# Reading Mutations in a Nanobody Against SpoVG

The target is the bacterial septation regulator SpoVG: MEITEVRVSLRNDEKLKAFVSITLNDSFVVRGLKIIHGNSGLFVAMPSRKRPDGQHQDLAHPINDVTRKYLTEKVMHEYERELSQPQVHGHSAPERGHDGHHEF

The starting nanobody, numbered sequentially along its chain, is: DVQLVESGGGLVQAGGSLRLSCAASGFTLDDGYMYWGRQAPGKGREWVSGINEVGGATAYASSVKGRFTISRDNAKNTLYLQMNNLKPEDTALYYCAKYTYVGRIPGNLILKLYWGQGTQVTVSS

A model of the two together, with the target as the first chain:
Amino acid sequence: MEITEVRVSLRNDEKLKAFVSITLNDSFVVRGLKIIHGNSGLFVAMPSRKRPDGQHQDLAHPINDVTRKYLTEKVMHEYERELSQPQVHGHSAPERGHDGHHEF
Amino acid sequence: DVQLVESGGGLVQAGGSLRLSCAASGFTLDDGYMYWGRQAPGKGREWVSGINEVGGATAYASSVKGRFTISRDNAKNTLYLQMNNLKPEDTALYYCAKYTYVGRIPGNLILKLYWGQGTQVTVSS
């Protein structure tokens, strides 16, 4: 599995830092990821639904630690790039496919 | 007691080279995402170069690509930035930063961002 694109849409909020989508193998998009500032630090939340009992169930998620770290690092890389470019039309930054400056 | 300490900055003429180091203490560099950033006086922070722990992939801002090289020596617990063909516009406070895994909750890895105080690089024309 290869994450071939990460899109980060920044939020001006204390807890919800960003919405995220990822593209797998240039072929499959997972939307609804989030970067959350929790009480103990940041984490990448997977897309989920709220169950009738009030608990969240992930709709897509890594099933091993190697993949979970890989996904997390890809997402945090793009998050830091977005934070360093605040002049790109608010939270709806254009695609970063430009040669030499966009390294994903 | 977790620290990142940058060194290797200084005054250099345009076209010159410097090698920055970022020494870690209180944790190892062998996991998480690391990057170099810089901040020029009166400007916002700029992401310069990053290195992923898983897979070891490197990335560079277009303004430094081909001139700067990020590397990591896990045995020395040190991150490096080799800067060649320096230009006056590279003048800035350079800092290293690391997202470190500090915990786990069901389904999630918890990250904390650490960064150092930086090392000054001044490129004279």
């Amino acid at each position: 599995m290869e994450i071939t694109e990460v899109r980060v849409s920044l939020r001006n909020d204390e807890k919800l830092k960003a919405f995220v989508s990822i593209t797998l193998n240039d072929s499959f998009v997972v939307r609804g990821l989030k970067i959350i500032h929790g009480n103990s630090g940041l984490f990448v939340a997977m897309p989920s639904r709220k169950r009738p009992d009030g608990q969240h169930q992930d709709l897509a998620h890594p099933i091993n630690d190697v993949t979970r770290k890989y996904l997390t690092e890809k997402v945090m890389h793009e998050y830091e790039r977005e934070l360093s470019q605040p002049q790109v039309h608010g939270h709806s930054a254009p695609e970063r496919g430009h040669d030499g400056h966009h390294e994903f | 007691d977790v620290q990142l300490v940058e060194s290797g900055g200084g005054l250099v003429q345009a076209g010159g080279s410097l090698r920055l180091s970022c020494a870690a203490s209180g944790f190892t560099l062998d996991d998480g995402y690391m990057y170099w950033g810089r901040q020029a006086p009166g400007k916002g922070r700029e992401w310069v170069s990053g290195i992923n722990e898983v897979g070891g992939a490197t990335a560079y801002a277009s303004s430094v690509k081909g001139r700067f090289t990020i590397s990591r020596d896990n045995a020395k617990n040190t991150l490096y930035l080799q800067m060649n063909n320096l230009k006056p516009e590279d003048t800035a406070l350079y800092y290293c930063a690391k997202y470190t895994y500090v915990g786990r909750i069901p389904g999630n890895l918890i990250l904390k961002l650490y960064w150092g105080q930086g090392t000054q690089v001044t490129v004279s024309s």

All structures and binding changes here are computed predictions, not laboratory measurements.

## 1. Leu111→Phe

The binder's Leu111, in CDR3, packs against target Leu42, Thr72 and Met76 and shares a backbone hydrogen bond with Leu42. If we introduce Leu111→Phe, what happens to binding?

Predicted binding decreases sharply. The variant cannot be placed reliably on the target, perhaps because a rigid ring fits poorly in leucine's space.

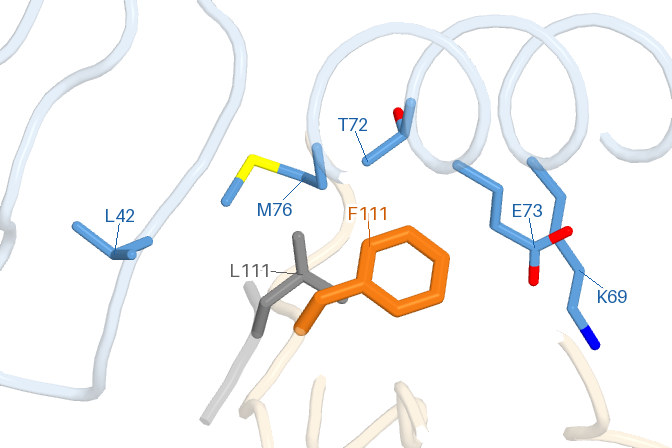
Leu111→Phe, with the old side chain gray, the new one orange, and target residues including Leu42, Thr72 and Met76 blue. Dashes in these pictures mark polar contacts in a single prediction; the description keeps to bonds found in a majority of the models.

## 2. Glu53→Ser

In CDR2, Glu53 hydrogen-bonds through its backbone to target Glu73. What verdict describes the consequence of Glu53→Ser?

Improvement, and the predicted gain is large. Serine keeps the backbone bond and adds a side-chain hydrogen bond to Glu73. The pose shifts, costing binder Gly32 its bond to Glu73, Tyr33 its packing there, and Val54 its contact with target Tyr70. Replacing a negative charge beside a glutamate with a small donor probably outweighs those losses. This variant becomes the parent, the design on which further mutations are made.

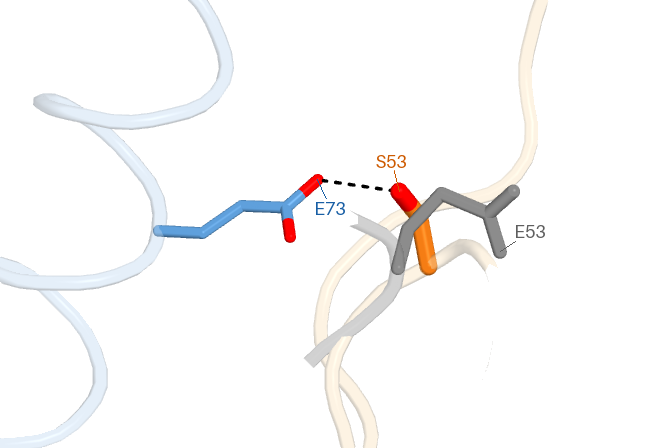
Glu53→Ser beside target Glu73.

## 3. Arg104→Asn

Arg104 in CDR3 forms a salt bridge with target Asp65 but also lies near the like-charged target Arg68. Would Arg104→Asn be a step backward or forward?

A long step backward in predicted binding. Asparagine finds no lasting contact, the pose moves, and binder Gly107 loses its backbone bond to Arg68, although binder Tyr33 and Tyr101 gain contacts with target Glu73. The salt bridge seems worth more than the nearby repulsion costs.

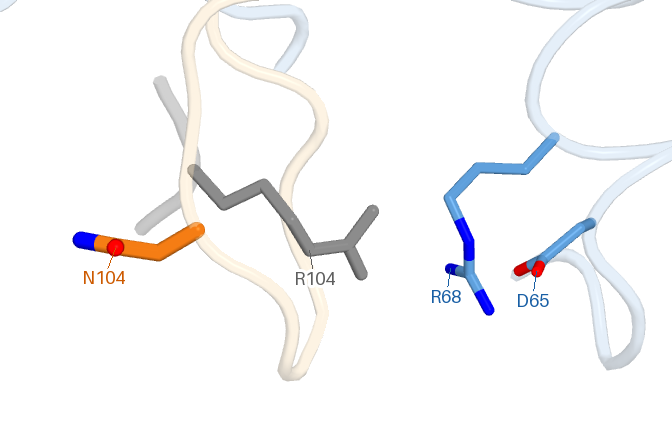
Arg104→Asn with target Asp65 and Arg68.

## 4. Lys112→Phe

Lys112 in CDR3 only grazes target Ser40 and Gly41. Up, down or flat: where does Lys112→Phe send binding?

Far down, the prediction says. Phenylalanine makes no stable contact, while binder Tyr33 gains packing on target Glu73. These contacts do not explain so large a drop.

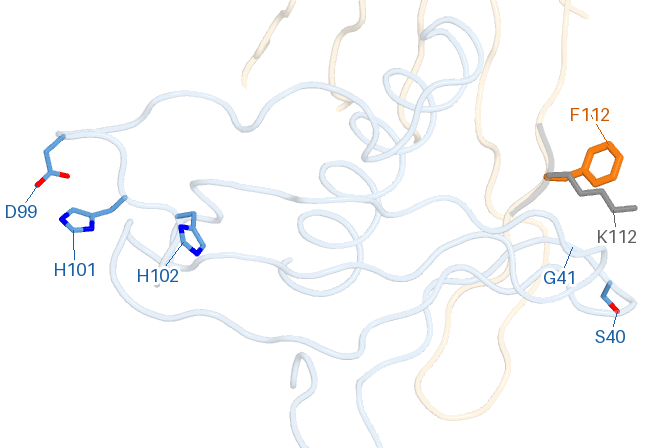
Lys112→Phe with target Ser40, Gly41, Asp99, His101 and His102.

## 5. Tyr114→Asn

Tyr114, at the end of CDR3, has no persistent contact with the target. What happens to binding with Tyr114→Asn?

It is predicted to decrease greatly. Asparagine finds no partner either, but the pose shifts and binder Asn52 settles against target Glu73. The tyrosine may support the shape of its own loop, though the contacts leave the cause open.

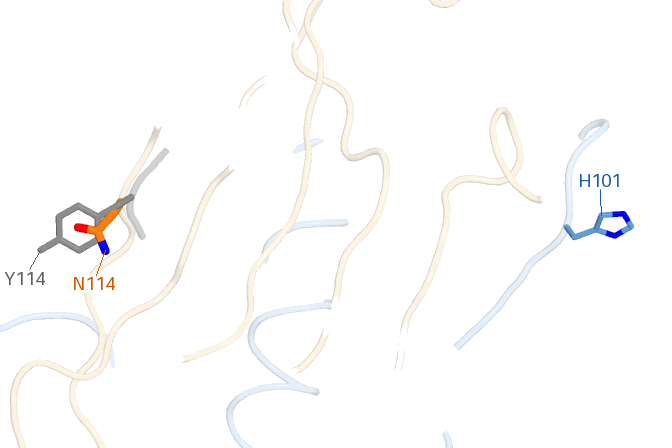
Tyr114→Asn near target His101.

## 6. Leu111→His

Return to binder Leu111, backbone-bonded to target Leu42 and nestled among Leu42, Thr72 and Met76. What does Leu111→His bring?

Decline, computed to be steep. Histidine keeps the backbone bond and the Thr72 contact but stops packing on Leu42 and Met76; elsewhere, binder Tyr33 gains packing on target Glu73. Together with phenylalanine, this suggests that the largely nonpolar patch prefers leucine's aliphatic shape to a flat ring.

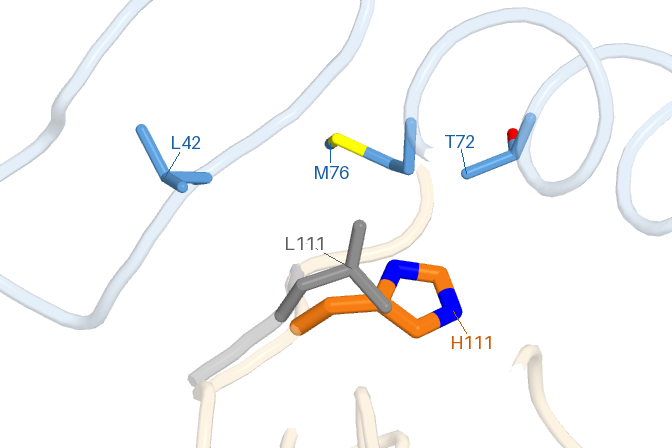
Leu111→His among target Leu42, Thr72 and Met76.

## 7. Leu109→Ile

Leu109 in CDR3 lies against target Arg68 and Lys69, whose long side chains offer nonpolar surface. Does Leu109→Ile move the binder backward or forward?

Backward, by a wide predicted margin. Isoleucine touches Arg68 and target Thr72, giving up Lys69, and binder Leu111 loses its packing on target Leu42. Branching closer to the backbone may disturb how this stretch of loop sits.

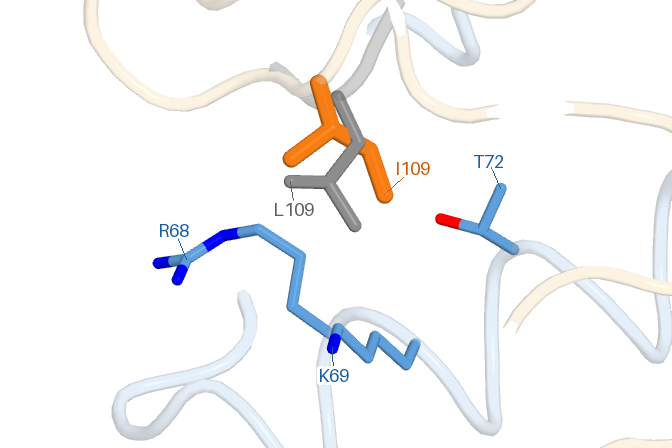
Leu109→Ile with target Arg68, Lys69 and Thr72.

## 8. Leu109→Arg

The parent still has Leu109 against target Arg68 and Lys69. Is binding up, down or flat with Leu109→Arg?

Down, and heavily so in the prediction. No dependable binding arrangement emerges. Arginine probably sacrifices leucine's fit while bringing a positive charge to a positive patch.

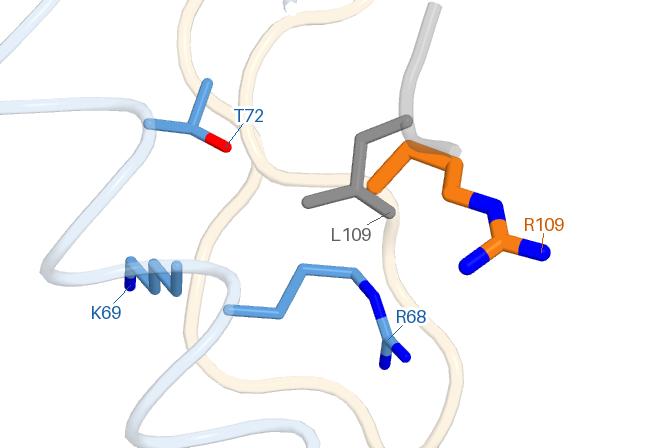
Leu109→Arg with target Arg68, Lys69 and Thr72.

## 9. Gly32→Lys

In the parent, Gly32 of CDR1 just brushes target Glu73. Suppose we make Gly32→Lys: how does binding respond?

Modelled binding decreases severely, and the binder's placement becomes uncertain. Opposite charges can attract, but this position may need glycine's small size or backbone freedom.

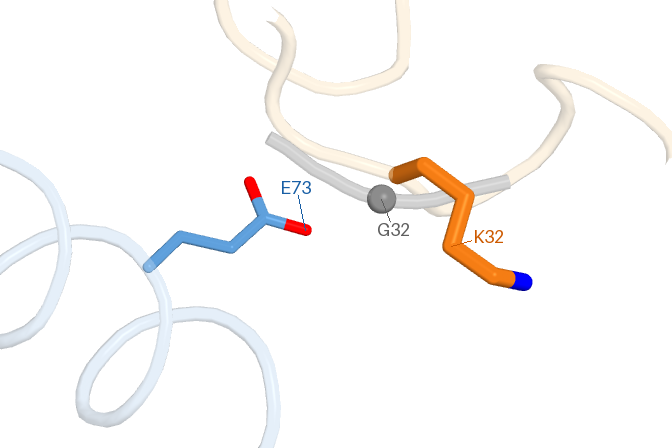
Gly32→Lys, laid onto the parent's pose, near target Glu73.

## 10. Leu113→Gly

Leu113 in CDR3 makes only glancing contact with target Glu80 and Arg96. Which word sums up Leu113→Gly?

Decline, predicted to be large. Glycine holds no contact, and the pose changes, with binder Tyr33 and Tyr101 gaining contacts to target Glu73. So little direct contact is lost that a loosened CDR3 is a plausible cause.

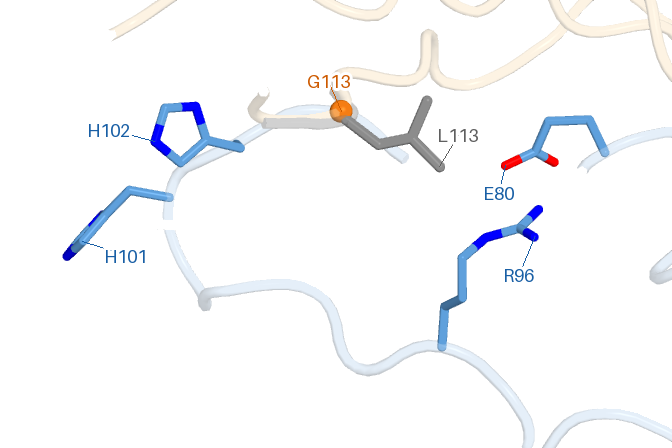
Leu113→Gly with target Glu80, Arg96, His101 and His102.

## 11. Tyr33→Val

Tyr33 in CDR1 both packs against and hydrogen-bonds to target His77. Would Tyr33→Val set the binder back or advance it?

Predicted binding is set far back. Valine packs on target Glu73 and His77 but cannot supply the hydrogen bond. In the shifted pose, binder Tyr101 gains a bond to Glu73, while binder Trp47 comes off His77 and Leu111 stops packing on target Leu42 and Met76. Tyrosine's reach and hydroxyl likely help align the wider interface.

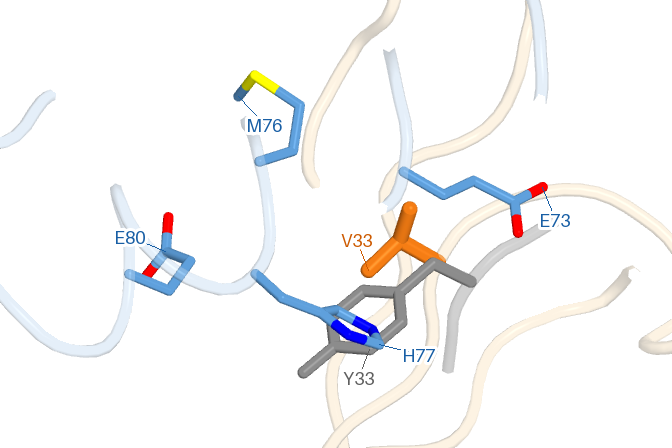
Tyr33→Val with target Glu73, Met76, His77 and Glu80.

## 12. Asn52→Leu

Asn52 in CDR2 scarcely reaches target Glu73. Up, down or flat for Asn52→Leu?

Up, in predicted binding. Leucine packs against Tyr70, Glu73 and Lys74 on the target's helix, probably covering their nonpolar portions better than an amide can. Binder Asp31 also gains a salt bridge to target Lys69, Val54 packs on that lysine, and Tyr33 packs on Glu73. The new parent carries Leu52 and Ser53.

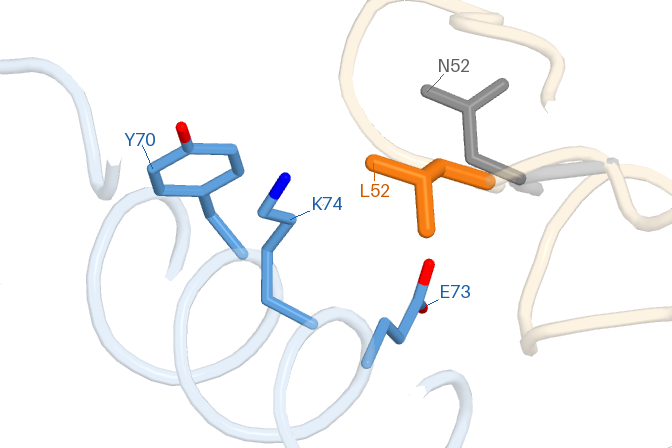
Asn52→Leu with target Tyr70, Glu73 and Lys74.

## 13. Ala57→Ile

Ala57 in CDR2 has no regular partner on the target. What becomes of binding after Ala57→Ile?

It is expected to stay about the same. Isoleucine merely skims target Tyr70, apparently too lightly to matter, and the parent keeps alanine.

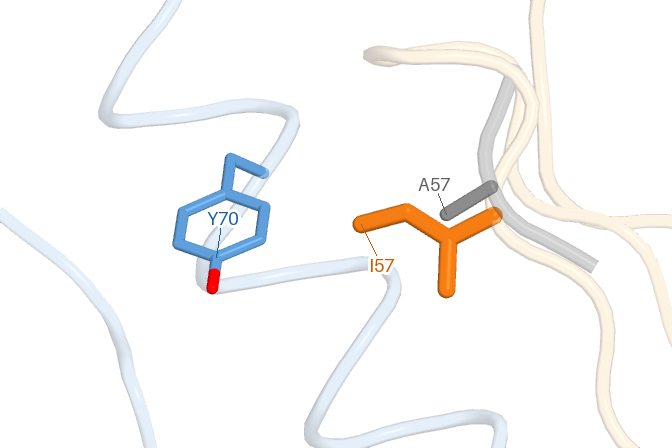
Ala57→Ile near target Tyr70.

## 14. Asp31→Leu

Asp31 in CDR1 now forms a salt bridge with target Lys69. What verdict fits Asp31→Leu?

Decline, according to the prediction. Leucine only brushes target Glu73, and binder Asp30 takes over the bridge to Lys69. The neighboring acid may compensate in part.

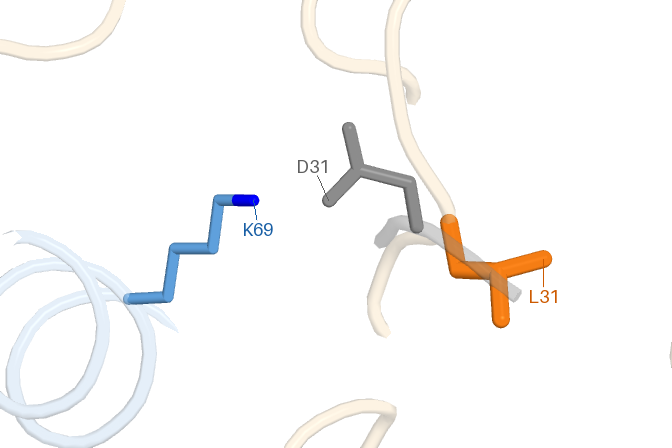
Asp31→Leu beside target Lys69.

## 15. Tyr35→Ala

Tyr35 in CDR1 rests against target Glu80 and hydrogen-bonds to it. Is Tyr35→Ala a step back or a step ahead?

A big step back for computed binding. Alanine has only a faint contact with target Phe104. As the pose moves, binder Ala59 and Ala97 meet target His77 and Phe104 respectively, and binder Asp31 loses its salt bridge. The tyrosine probably anchors the binder at Glu80.

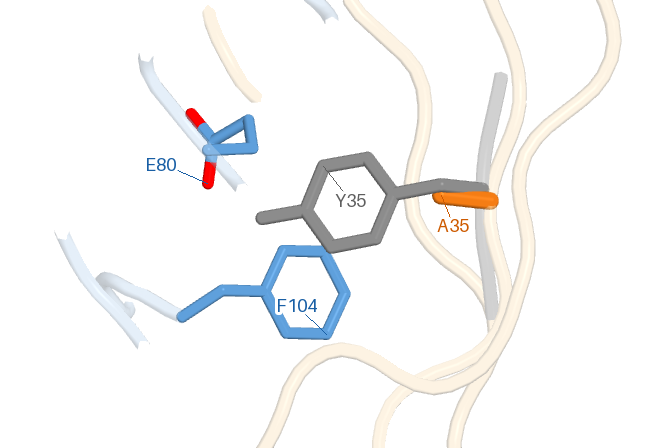
Tyr35→Ala with target Glu80 and Phe104.

## 16. Pro106→Asn

Pro106 in CDR3 makes no sustained contact with the target. Does Pro106→Asn leave binding up, down or flat?

Up, as modelled. Asparagine makes no sustained contact either, and binder Ile105 loses its packing on target Phe43, so the contacts do not account for the gain. Releasing proline's backbone constraint may help the loop settle. This variant becomes the parent.

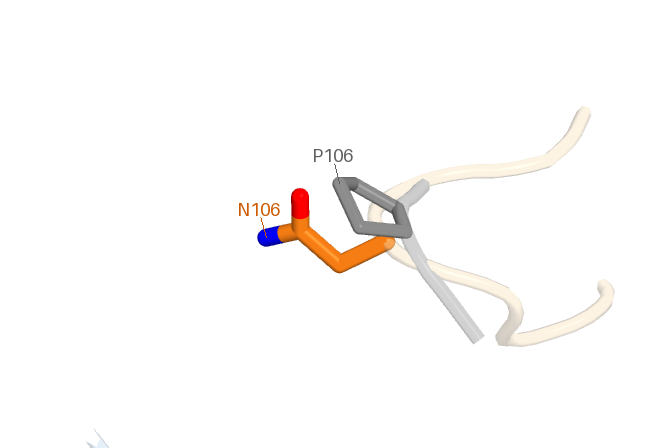
Pro106→Asn, with no target residue close enough to be drawn.

## 17. Asn108→Arg

Asn108 in CDR3 leans on Phe43 in a target strand. If we introduce Asn108→Arg, what does binding do?

Predicted binding stays roughly level. Arginine also leans on Phe43. Binder Lys112 gains packing on target Glu103, and binder Trp115 trades its contact with target Phe104 for a backbone bond to target Gly100. These changes may balance out, and the parent keeps asparagine.

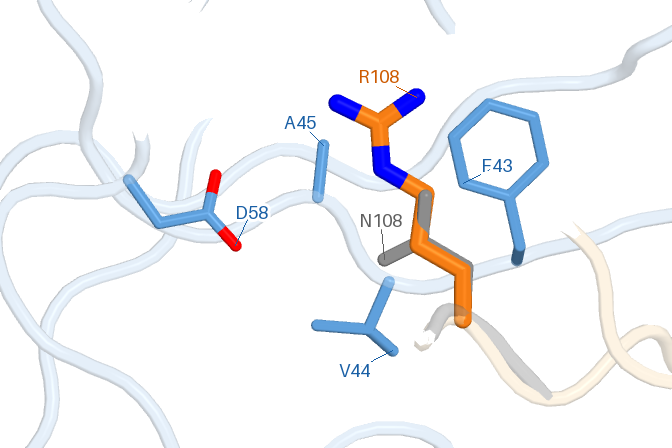
Asn108→Arg with target Phe43, Val44, Ala45 and Asp58.

## What SpoVG wants from a binder

The best design combines Asn52→Leu, Glu53→Ser and Pro106→Asn, and is predicted to bind far better than the start, with a confidently modelled interface.

Its sequence is: DVQLVESGGGLVQAGGSLRLSCAASGFTLDDGYMYWGRQAPGKGREWVSGILSVGGATAYASSVKGRFTISRDNAKNTLYLQMNNLKPEDTALYYCAKYTYVGRINGNLILKLYWGQGTQVTVSS

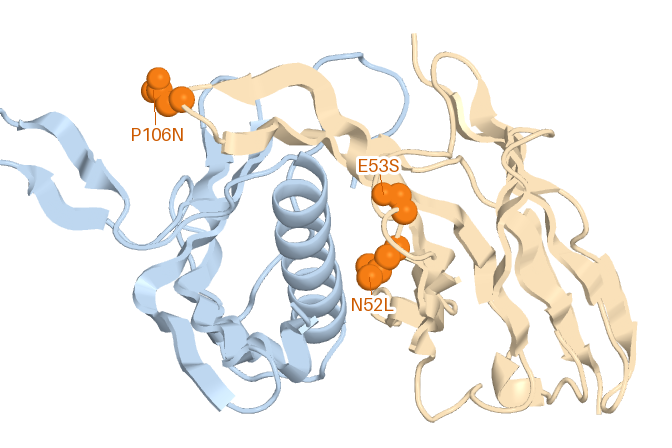
The whole final complex, with the target pale blue, the binder pale orange and the side chains that differ from the start as orange spheres.

Along the target's helix, the predictions favor a small, neutral hydrogen-bond donor at binder position 53, facing target Glu73, and a nonpolar side chain at 52. They favor binder tyrosines at 33 and 35, which both pack and hydrogen-bond to target His77 and Glu80 respectively. Complementary charges also fare well: binder Asp31 with target Lys69, and binder Arg104 with target Asp65.

In CDR3, the predictions favor leucine at 109, against target Arg68 and Lys69, and at 111, between the target's Leu42 strand and its helix. Asparagine is preferred to proline at 106, while binder positions 57 and 108 each tolerate the one mutation tried.

They argue against glutamate at binder position 53, rings at 111, isoleucine or arginine at 109, and shrinking Tyr33 or Tyr35. They also favor keeping binder Gly32, Lys112, Leu113 and Tyr114, where mutations carry a large predicted cost despite little or no target contact in the parent tested.